# Reshaping a minibinder for an Actinomyces endonuclease domain

The target is an endonuclease domain-containing protein from Actinomyces.

Target sequence: MQPLPEALARFLRCHVQDDSPLIALDAALHDERVTVGQVRDLLRGPGSARALARLDRASDRARSPLETLARMDLEVAGLSFEDGVEIEGVGEVDLVVEGWVVVELDGYTYHCDEYQFGLDRWRDRRLVARGFLPLRFTRKDVYAHQVVPDVQRALKRWGVSKSVTKAATSTERA

Starting binder: MDEVLRFAEAKAELYQGDDPNDPAETAATRREFRSYSPEAQEAAFELFSLMVGDEEFAREFLGL

Backbone model:
């Protein structure tokens, strides 16, 4: 029996303080080190309901812990979002919340030189021109759970004047 | 296995902190890690690596 599926199943079952087991689970699924089936098979019997519910929220699409953390916080807040959204003329963005707030998450090893700084600003201008609001968060910001408050402030401030149909770019993927 | 889960959670929280690489806390973490059996060390490393999303960082953080 592989120890990783057993460790993840136990993590899902025994860690009750928060949903941090999803971070490890999503990473393991994305890296193809486990399957949902392997973990589900270890969550049989009484007392497995909470762990199975957590497993149902897992995603193999998260490319970093930051994406899992942001997704979990958005779900708890009841906000609608899409991940890995290709926006014409910009490229792929990490998350689009409520169809128009773009959330970009900077990874642990983020390095900002003059070229990358300029590219980020060019992307931001093009996002704004297309009716999106780009918000960029550091690793520290994400772990401090700042994504939702900042998104909610933006939604409250500008939400009446924005259209959900701005997210139509996700249906025009090229 | 329970000690592995507590280790992974606690060290992911440390990684989240604003005070990066506090030498005293890093030394304490490495001492706790080394107190585990070899099998528990490997499991703790794997879970921590997954939690932080960076195997190389995890090795360096644990002094491996």
């Amino acid at each position: 029996m592989q120890p990783l599926p057993e460790a993840l199943a136990r993590f899902l079952r025994c860690h009750v303080q928060d949903d941090s087991p999803l971070i490890a689970l999503d990473a393991a699924l994305h890296d193809e080190r486990v399957t949902v089936g392997q973990v589900r098979d270890l969550l049989r019997g009484p007392g497995s309901a909470r762990a199975l519910a957590r497993l149902d929220r897992a995603s193999d699409r998260a490319r970093s812990p930051l994406e899992t953390l942001a997704r979990m916080d958005l779900e708890v807040a009841g906000l609608s979002f899409e991940d890995g959204v290709e926006i014409e003329g910009v490229g792929e963005v990490d998350l689009v919340v409520e169809g128009w707030v773009v959330v970009e998450l900077d990874g642990y090893t983020y390095h900002c030189d003059e070229y990358q700084f300029g590219l980020d600003r060019w992307r931001d201008r093009r996002l704004v021109a297309r009716g999106f609001l780009p918000l960029r968060f550091t690793r520290k910001d994400v772990y401090a759970h700042q994504v939702v408050p900042d998104v909610q402030r933006a939604l409250k401030r500008w939400g009446v004047s924005k259209s959900v149909t701005k997210a139509a770019t996700s249906t025009e993927r090229a | 296995m329970d000690e592995v889960l507590r280790f992974a959670e606690a060290k992911a929280e440390l990684y989240q902190g604003d005070d990066p690489n506090d030498p005293a806390e890093t030394a304490a973490t490495r001492r706790e890690f080394r107190s585990y059996s070899p099998e528990a060390q490997e499991a703790a490393f794997e879970l921590f690596s997954l939690m932080v999303g960076d195997e190389e960082f995890a090795r360096e953080f644990l002094g491996l």

All structures and binding outcomes here come from computational prediction, not from laboratory measurement.

## 1. L5D/Y15F/Q16L/E42R

The first design swaps three residues in the binder's first helix and one in its third. The starting binder has no reliable placement on the target, so their original contacts are unknown.

Predicted stability of the complex is essentially unchanged. The placement remains uncertain, and the starting binder stays as the working design.

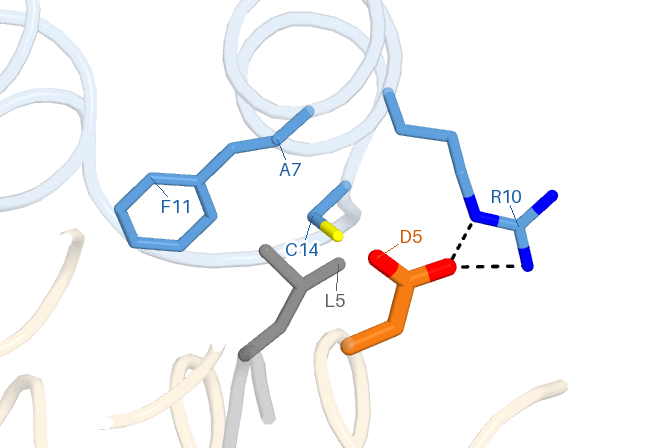
Binder swap L5D near target A7, R10, F11 and C14, with the old side chain gray, the new one orange and target residues blue. Only one of the repeated predictions is pictured each time, with dashes for its possible hydrogen bonds; the text follows the consensus of the predictions, so the two can differ.

## 2. M1I/L5M/E9Y/Y15Q

These swaps alter the binder's N-terminal residue and first helix, again with no known contacts to replace.

Together they are predicted to destabilize the complex. No dependable binding mode emerges to explain why.

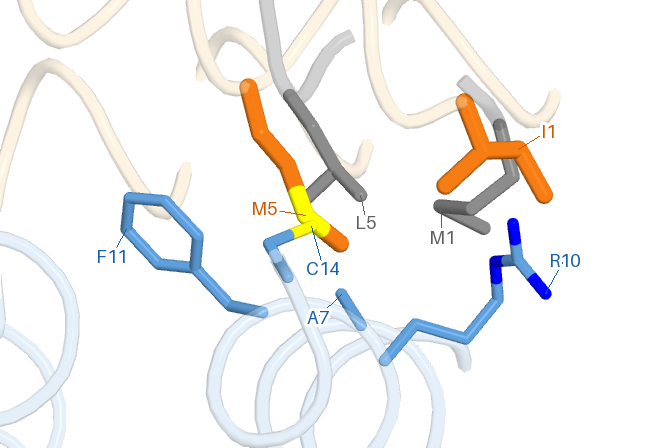
Binder swaps L5M and M1I near target A7, R10, F11 and C14.

## 3. L5T/Q16Y/A43L/M51A

Two swaps fall in the binder's first helix and two in its third, all at positions without established contacts.

This combination is predicted to stabilize the complex and becomes the working design. The binder now settles into place: T5 rests against target R10 and F11, Y16 against target Y143, and L43 against target P3 and A7. Binder A51 grazes target S20, I23, A24 and P65. Both helices probably benefit from nonpolar packing, but no single swap can be credited yet.

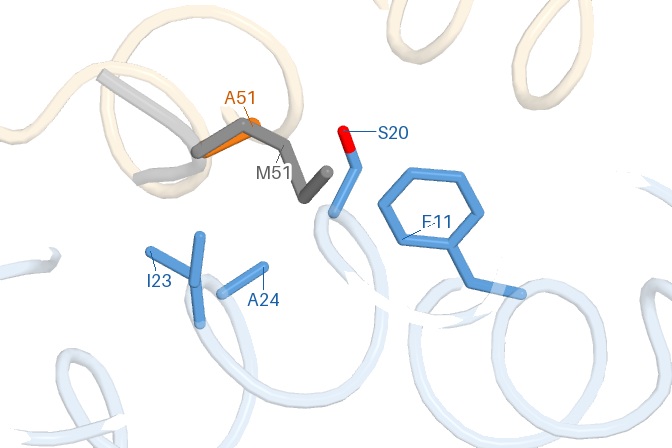
Binder swap M51A near target F11, S20, I23 and A24.

## 4. M1S/T5M/E9T/E46Y

Binder M1 touches target R10, T5 touches target R10 and F11, and E9 touches target F11 and Q17. Binder E46 forms a salt bridge with target R33.

Replacing all four is predicted to destabilize the complex, and the binder's placement becomes uncertain. Tyrosine cannot preserve the salt bridge, though any of the swaps could be responsible.

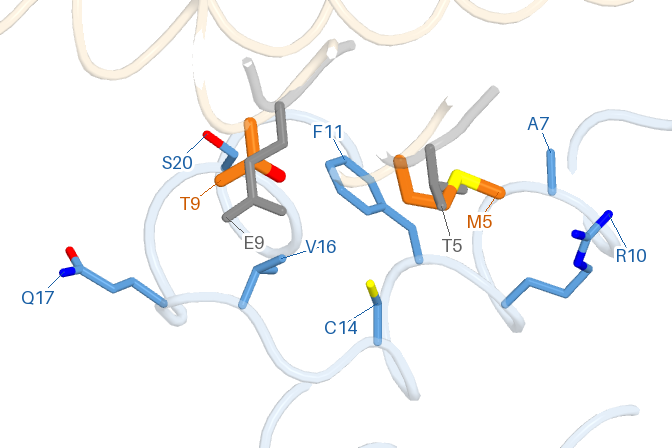
Binder swaps E9T and T5M near target R10, F11, C14, V16 and Q17.

## 5. T5L

This swap restores the original leucine where binder T5 meets target R10 and F11.

The prediction is a less stable complex, with no well-defined binding mode. That isolates T5 as a useful part of design 3. Its compact, partly polar side chain may fit beside the arginine and aromatic ring better than leucine does.

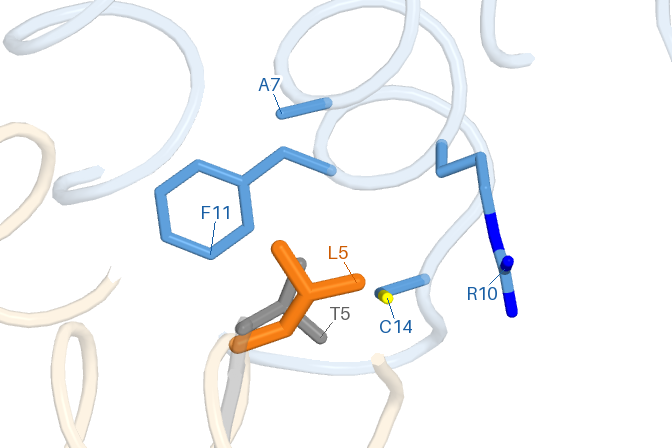
Binder swap T5L near target A7, R10, F11 and C14.

## 6. Y15F/E46G/L47H/V52I

Binder Y15 leans on target R139 and hydrogen-bonds to it. In the third helix, E46 pairs with target R33, L47 contacts target A7 and L8, and V52 skims target P65.

The design is predicted to destabilize the complex severely, and its position cannot be trusted. Glycine removes a charge and tends to weaken helices, while histidine brings polarity to a hydrophobic patch. Either could contribute.

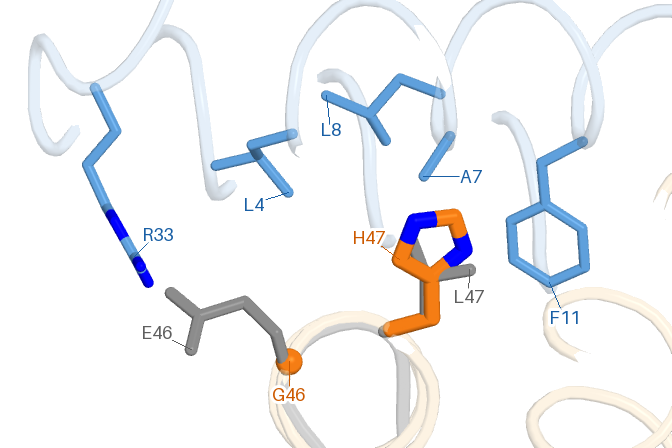
Binder swaps L47H and E46G, laid onto the working design's pose, near target L4, A7, L8, F11 and R33.

## 7. A51M

Methionine returns in place of binder A51, which only brushes target S20, I23, A24 and P65.

The swap is predicted to leave stability about where it was, so A51 stays. Binder M51 reaches target F11, S20 and A24. Elsewhere, binder E9 gains a hydrogen bond to target H15, and L43 meets target L4. The site apparently accommodates a flexible side chain without rewarding the extra contact.

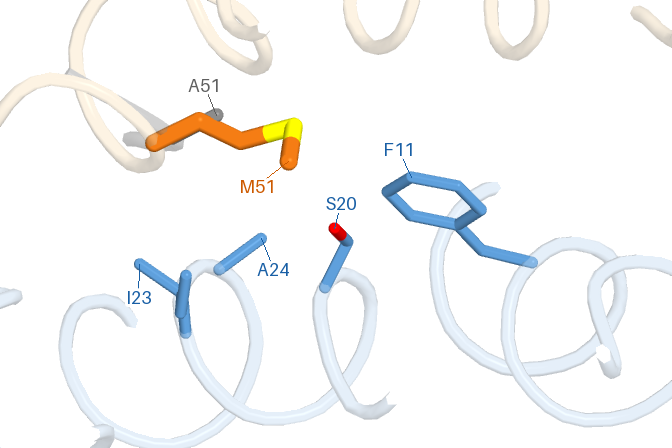
Binder swap A51M near target F11, S20, I23 and A24.

## 8. L43N

Binder L43, in the third helix, lies against target P3 and A7.

Asparagine here is predicted to destabilize the complex, and the binder loses its clear placement. The two side chains are similar in size, so the likely problem is a polar amide facing a surface with little to satisfy its hydrogen bonds.

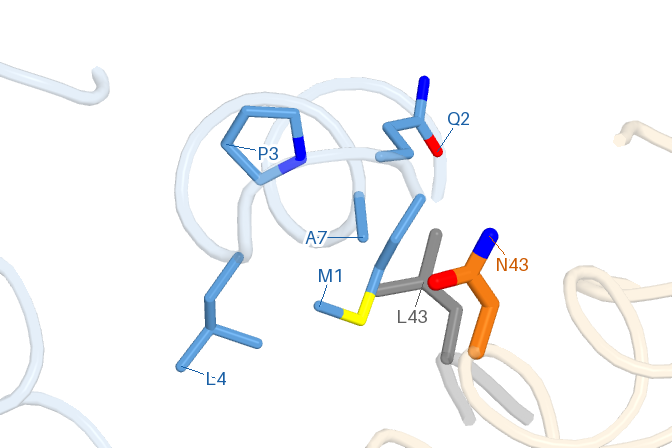
Binder swap L43N near target M1, Q2, P3, L4 and A7.

## 9. E9A

This swap trims binder E9, a first-helix glutamate lying against target F11 and Q17.

A large predicted stabilization follows, making this the working design. Binder A9 contacts target F11 and V16. Binder Y16 also gains target D19 and S20, and A51 sits more firmly on target S20. Removing a charge from beside hydrophobic residues probably lets the helix seat more snugly, and alanine itself favors helices.

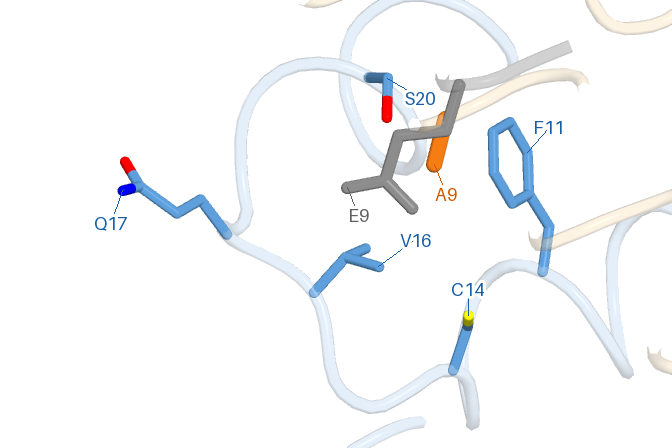
Binder swap E9A near target F11, C14, V16, Q17 and S20.

## 10. A40S

Binder A40 lies early in the third helix and makes no consistent contact with the target.

Serine is predicted to stabilize the complex and joins the working design. It makes no consistent contact either. However, binder R6 now touches target C14 and E42 touches target M1, while binder L50 leaves target A28. The effect is presumably indirect, and the contacts do not reveal its cause.

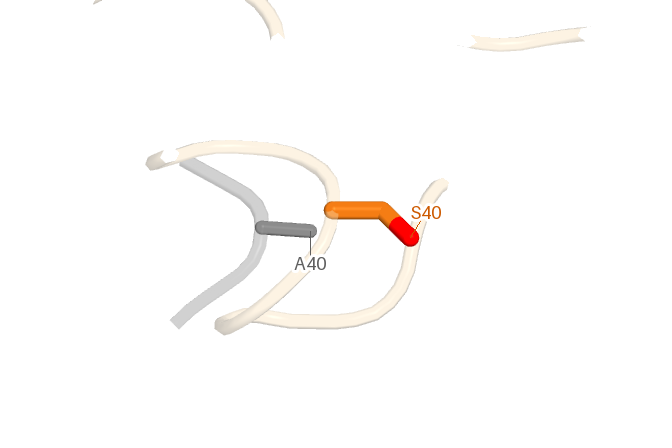
Binder swap A40S, with no target residue close enough to draw.

## 11. A8L/E13D/E39R/A51S

Binder A8 grazes target F11, and E13 sits near the similarly charged target D19. Binder E39 brushes target M1, and A51 rests on target S20.

Predicted stability falls sharply. Binder L8 presses on target F11, but A9 loses that contact. Binder D13 still faces an acid, now target D18, while R39 finds no steady partner and S51 makes only glancing contacts. Leucine may crowd the aromatic ring, but the grouped swaps leave the cause open.

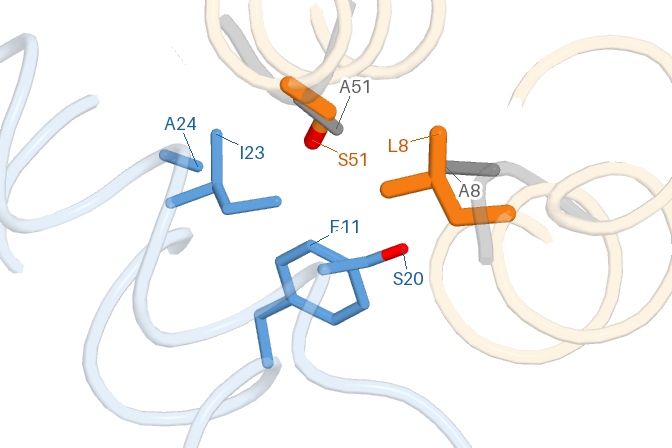
Binder swaps A51S and A8L near target F11, S20, I23 and A24.

## 12. Y16Q

This swap restores glutamine at binder Y16, whose ring spans target D19, S20, I23 and Y143.

The reversal is predicted to destabilize the complex greatly. Of those partners, Q16 keeps only target Y143. Binder Y15 also loses target Y143, and A51 loses target S20. The broad aromatic ring seems to anchor this end of the helix in a way that a slender amide cannot.

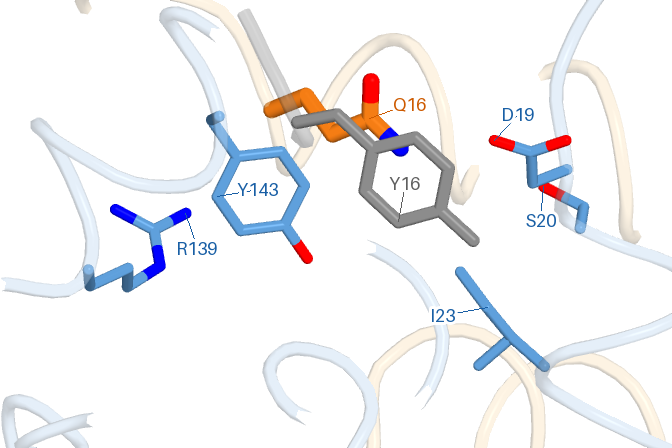
Binder swap Y16Q near target D19, S20, I23, R139 and Y143.

## 13. R6D

Binder R6, near the start of the first helix, rests against target C14.

With aspartate, the complex is predicted to be far less stable, and no reliable arrangement remains. The shorter side chain may miss the cysteine, or the charge reversal may strain an already acidic binder. One modest contact does not fully explain the loss.

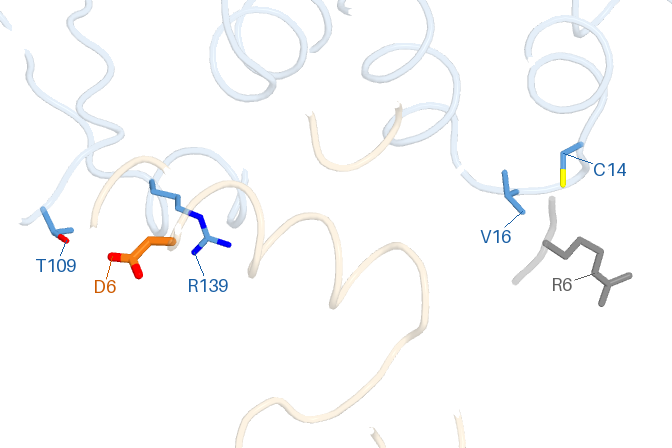
Binder swap R6D, laid onto the working design's pose, near target C14, V16, T109 and R139.

## 14. A12T

Binder A12, in the first helix, just reaches target S20.

Threonine is predicted to destabilize the complex strongly. It makes fuller contact with target S20, and binder Y16 gains target P65 and R139. Meanwhile, binder Y15 stops packing against target R139 and Y143, and R6 leaves target C14. The branched side chain may act as a wedge that displaces the helix.

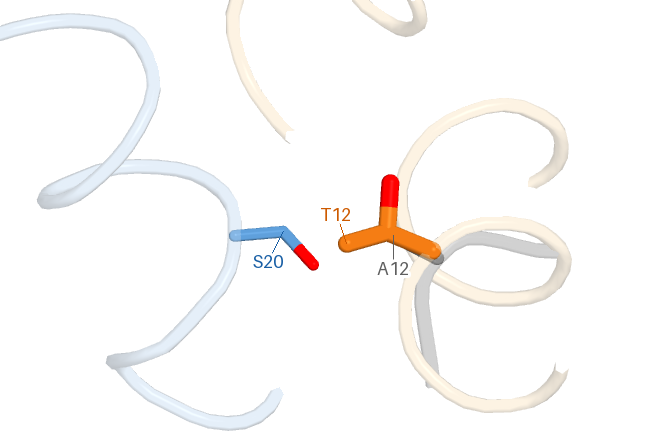
Binder swap A12T near target S20.

## 15. L50Y

Binder L50, in the third helix, covers target A24 and A27.

The predicted result is a much less stable complex. Yet Y50 keeps both partners, adds target A28 and D31, and hydrogen-bonds to target D31 and R33. Binder R6 and E42 lose target C14 and M1, respectively. Fitting the larger ring may shift the whole binder at a cost that outweighs the local gains.

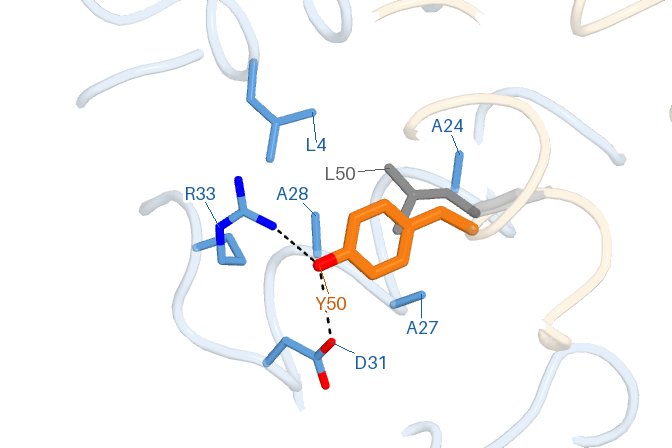
Binder swap L50Y near target A24, A27, A28, D31 and R33.

## 16. R6W/Y16I/E42W/V52W

Binder R6 contacts target C14, and Y16 spans target D19, S20, I23 and Y143. Binder E42 touches target M1, while V52 skims target P65.

These swaps are predicted to destabilize the complex heavily, leaving its geometry unresolved. Losing Y16 is a plausible cause given design 12, although three bulky tryptophans could also interfere.

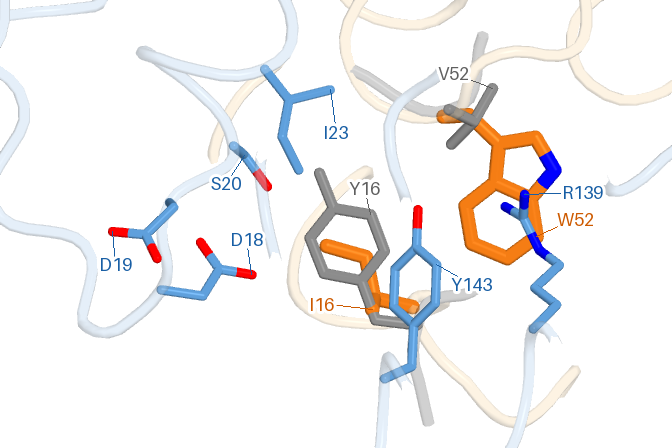
Binder swaps Y16I and V52W near target D18, D19, S20, I23, R139 and Y143.

## 17. V52I

This swap adds one carbon to binder V52, which makes only faint contact with target P65.

The predicted effect is neutral, and the working design keeps valine. Binder I52 still only grazes target P65, while Y16 loses target D19. This peripheral position seems to tolerate a small enlargement.

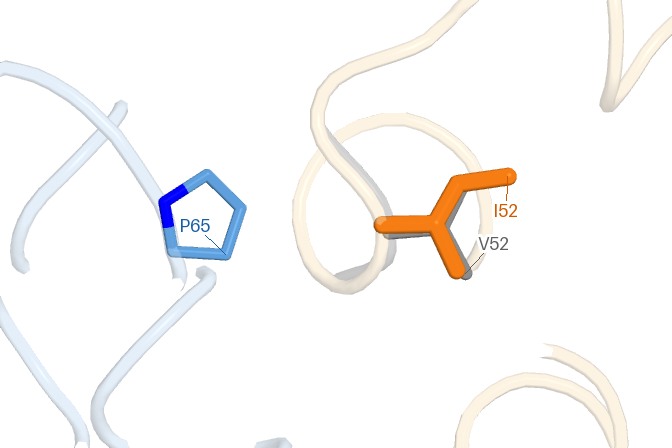
Binder swap V52I near target P65.

## 18. L47I

Binder L47 sits against target A7 and F11, and isoleucine changes its branching without changing its size.

Even so, the swap is predicted to destabilize the complex substantially. Binder I47 keeps both partners and adds target L8. In the first helix, however, binder T5, R6 and A9 lose target R10, C14 and V16, respectively, and E13 approaches the acidic target D18. Branching next to the backbone may disturb how the two helices sit together on the target.

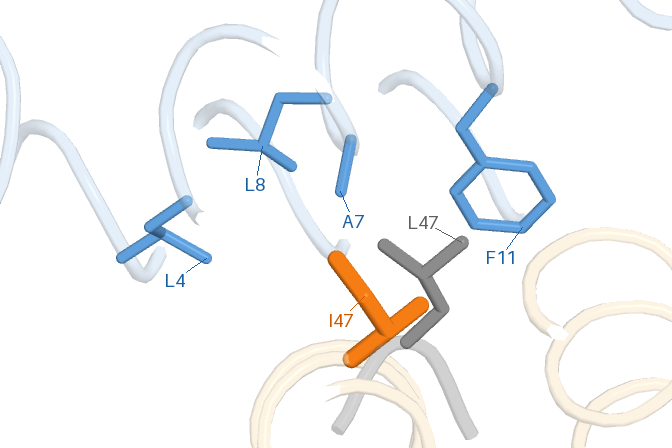
Binder swap L47I near target L4, A7, L8 and F11.

## What the target favors

The best overall is design 10, which carries L5T/E9A/Q16Y/A40S/A43L/M51A. It has a confidently modelled interface and is predicted to form a far more stable complex than the starting binder.

Final binder: MDEVTRFAAAKAELYYGDDPNDPAETAATRREFRSYSPESQELAFELFSLAVGDEEFAREFLGL

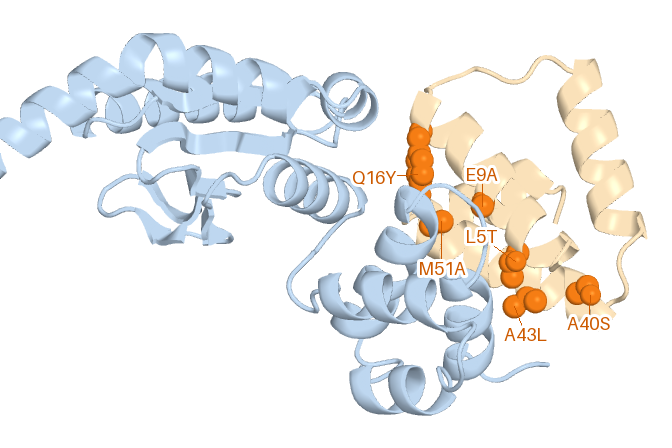
The final complex, with the target pale blue, the binder pale orange and side chains that differ from the start shown as orange spheres.

Along the binder's first helix, the predictions favor compact residues close to the target: T5 against target R10, F11 and C14, A9 against target F11 and V16, and A12 beside target S20. They also favor binder R6 at target C14 and the aromatic Y16 across target D19, S20, I23 and Y143. Binder Y15 adds packing against target R139 and Y143, plus a backbone hydrogen bond to the arginine.

On the third helix, they favor leucines: binder L43 on target A7, L47 on target A7 and F11, and L50 on target A24 and A27. Binder positions 51 and 52 allow some nonpolar variation, and S40 appears to help indirectly.

Binder D2, D18 and E46 form modelled salt bridges with target R10, R139 and R33, respectively, though none is tested alone. Binder E13 remains near target D19, an unresolved pairing of like charges.

The predictions argue against acids at binder positions 6 and 9, a polar amide at 16 or 43, added bulk at 5, 12 or 50, and branching beside the backbone at 47. They reward a close fit of both helices more than extra contacts from any one side chain.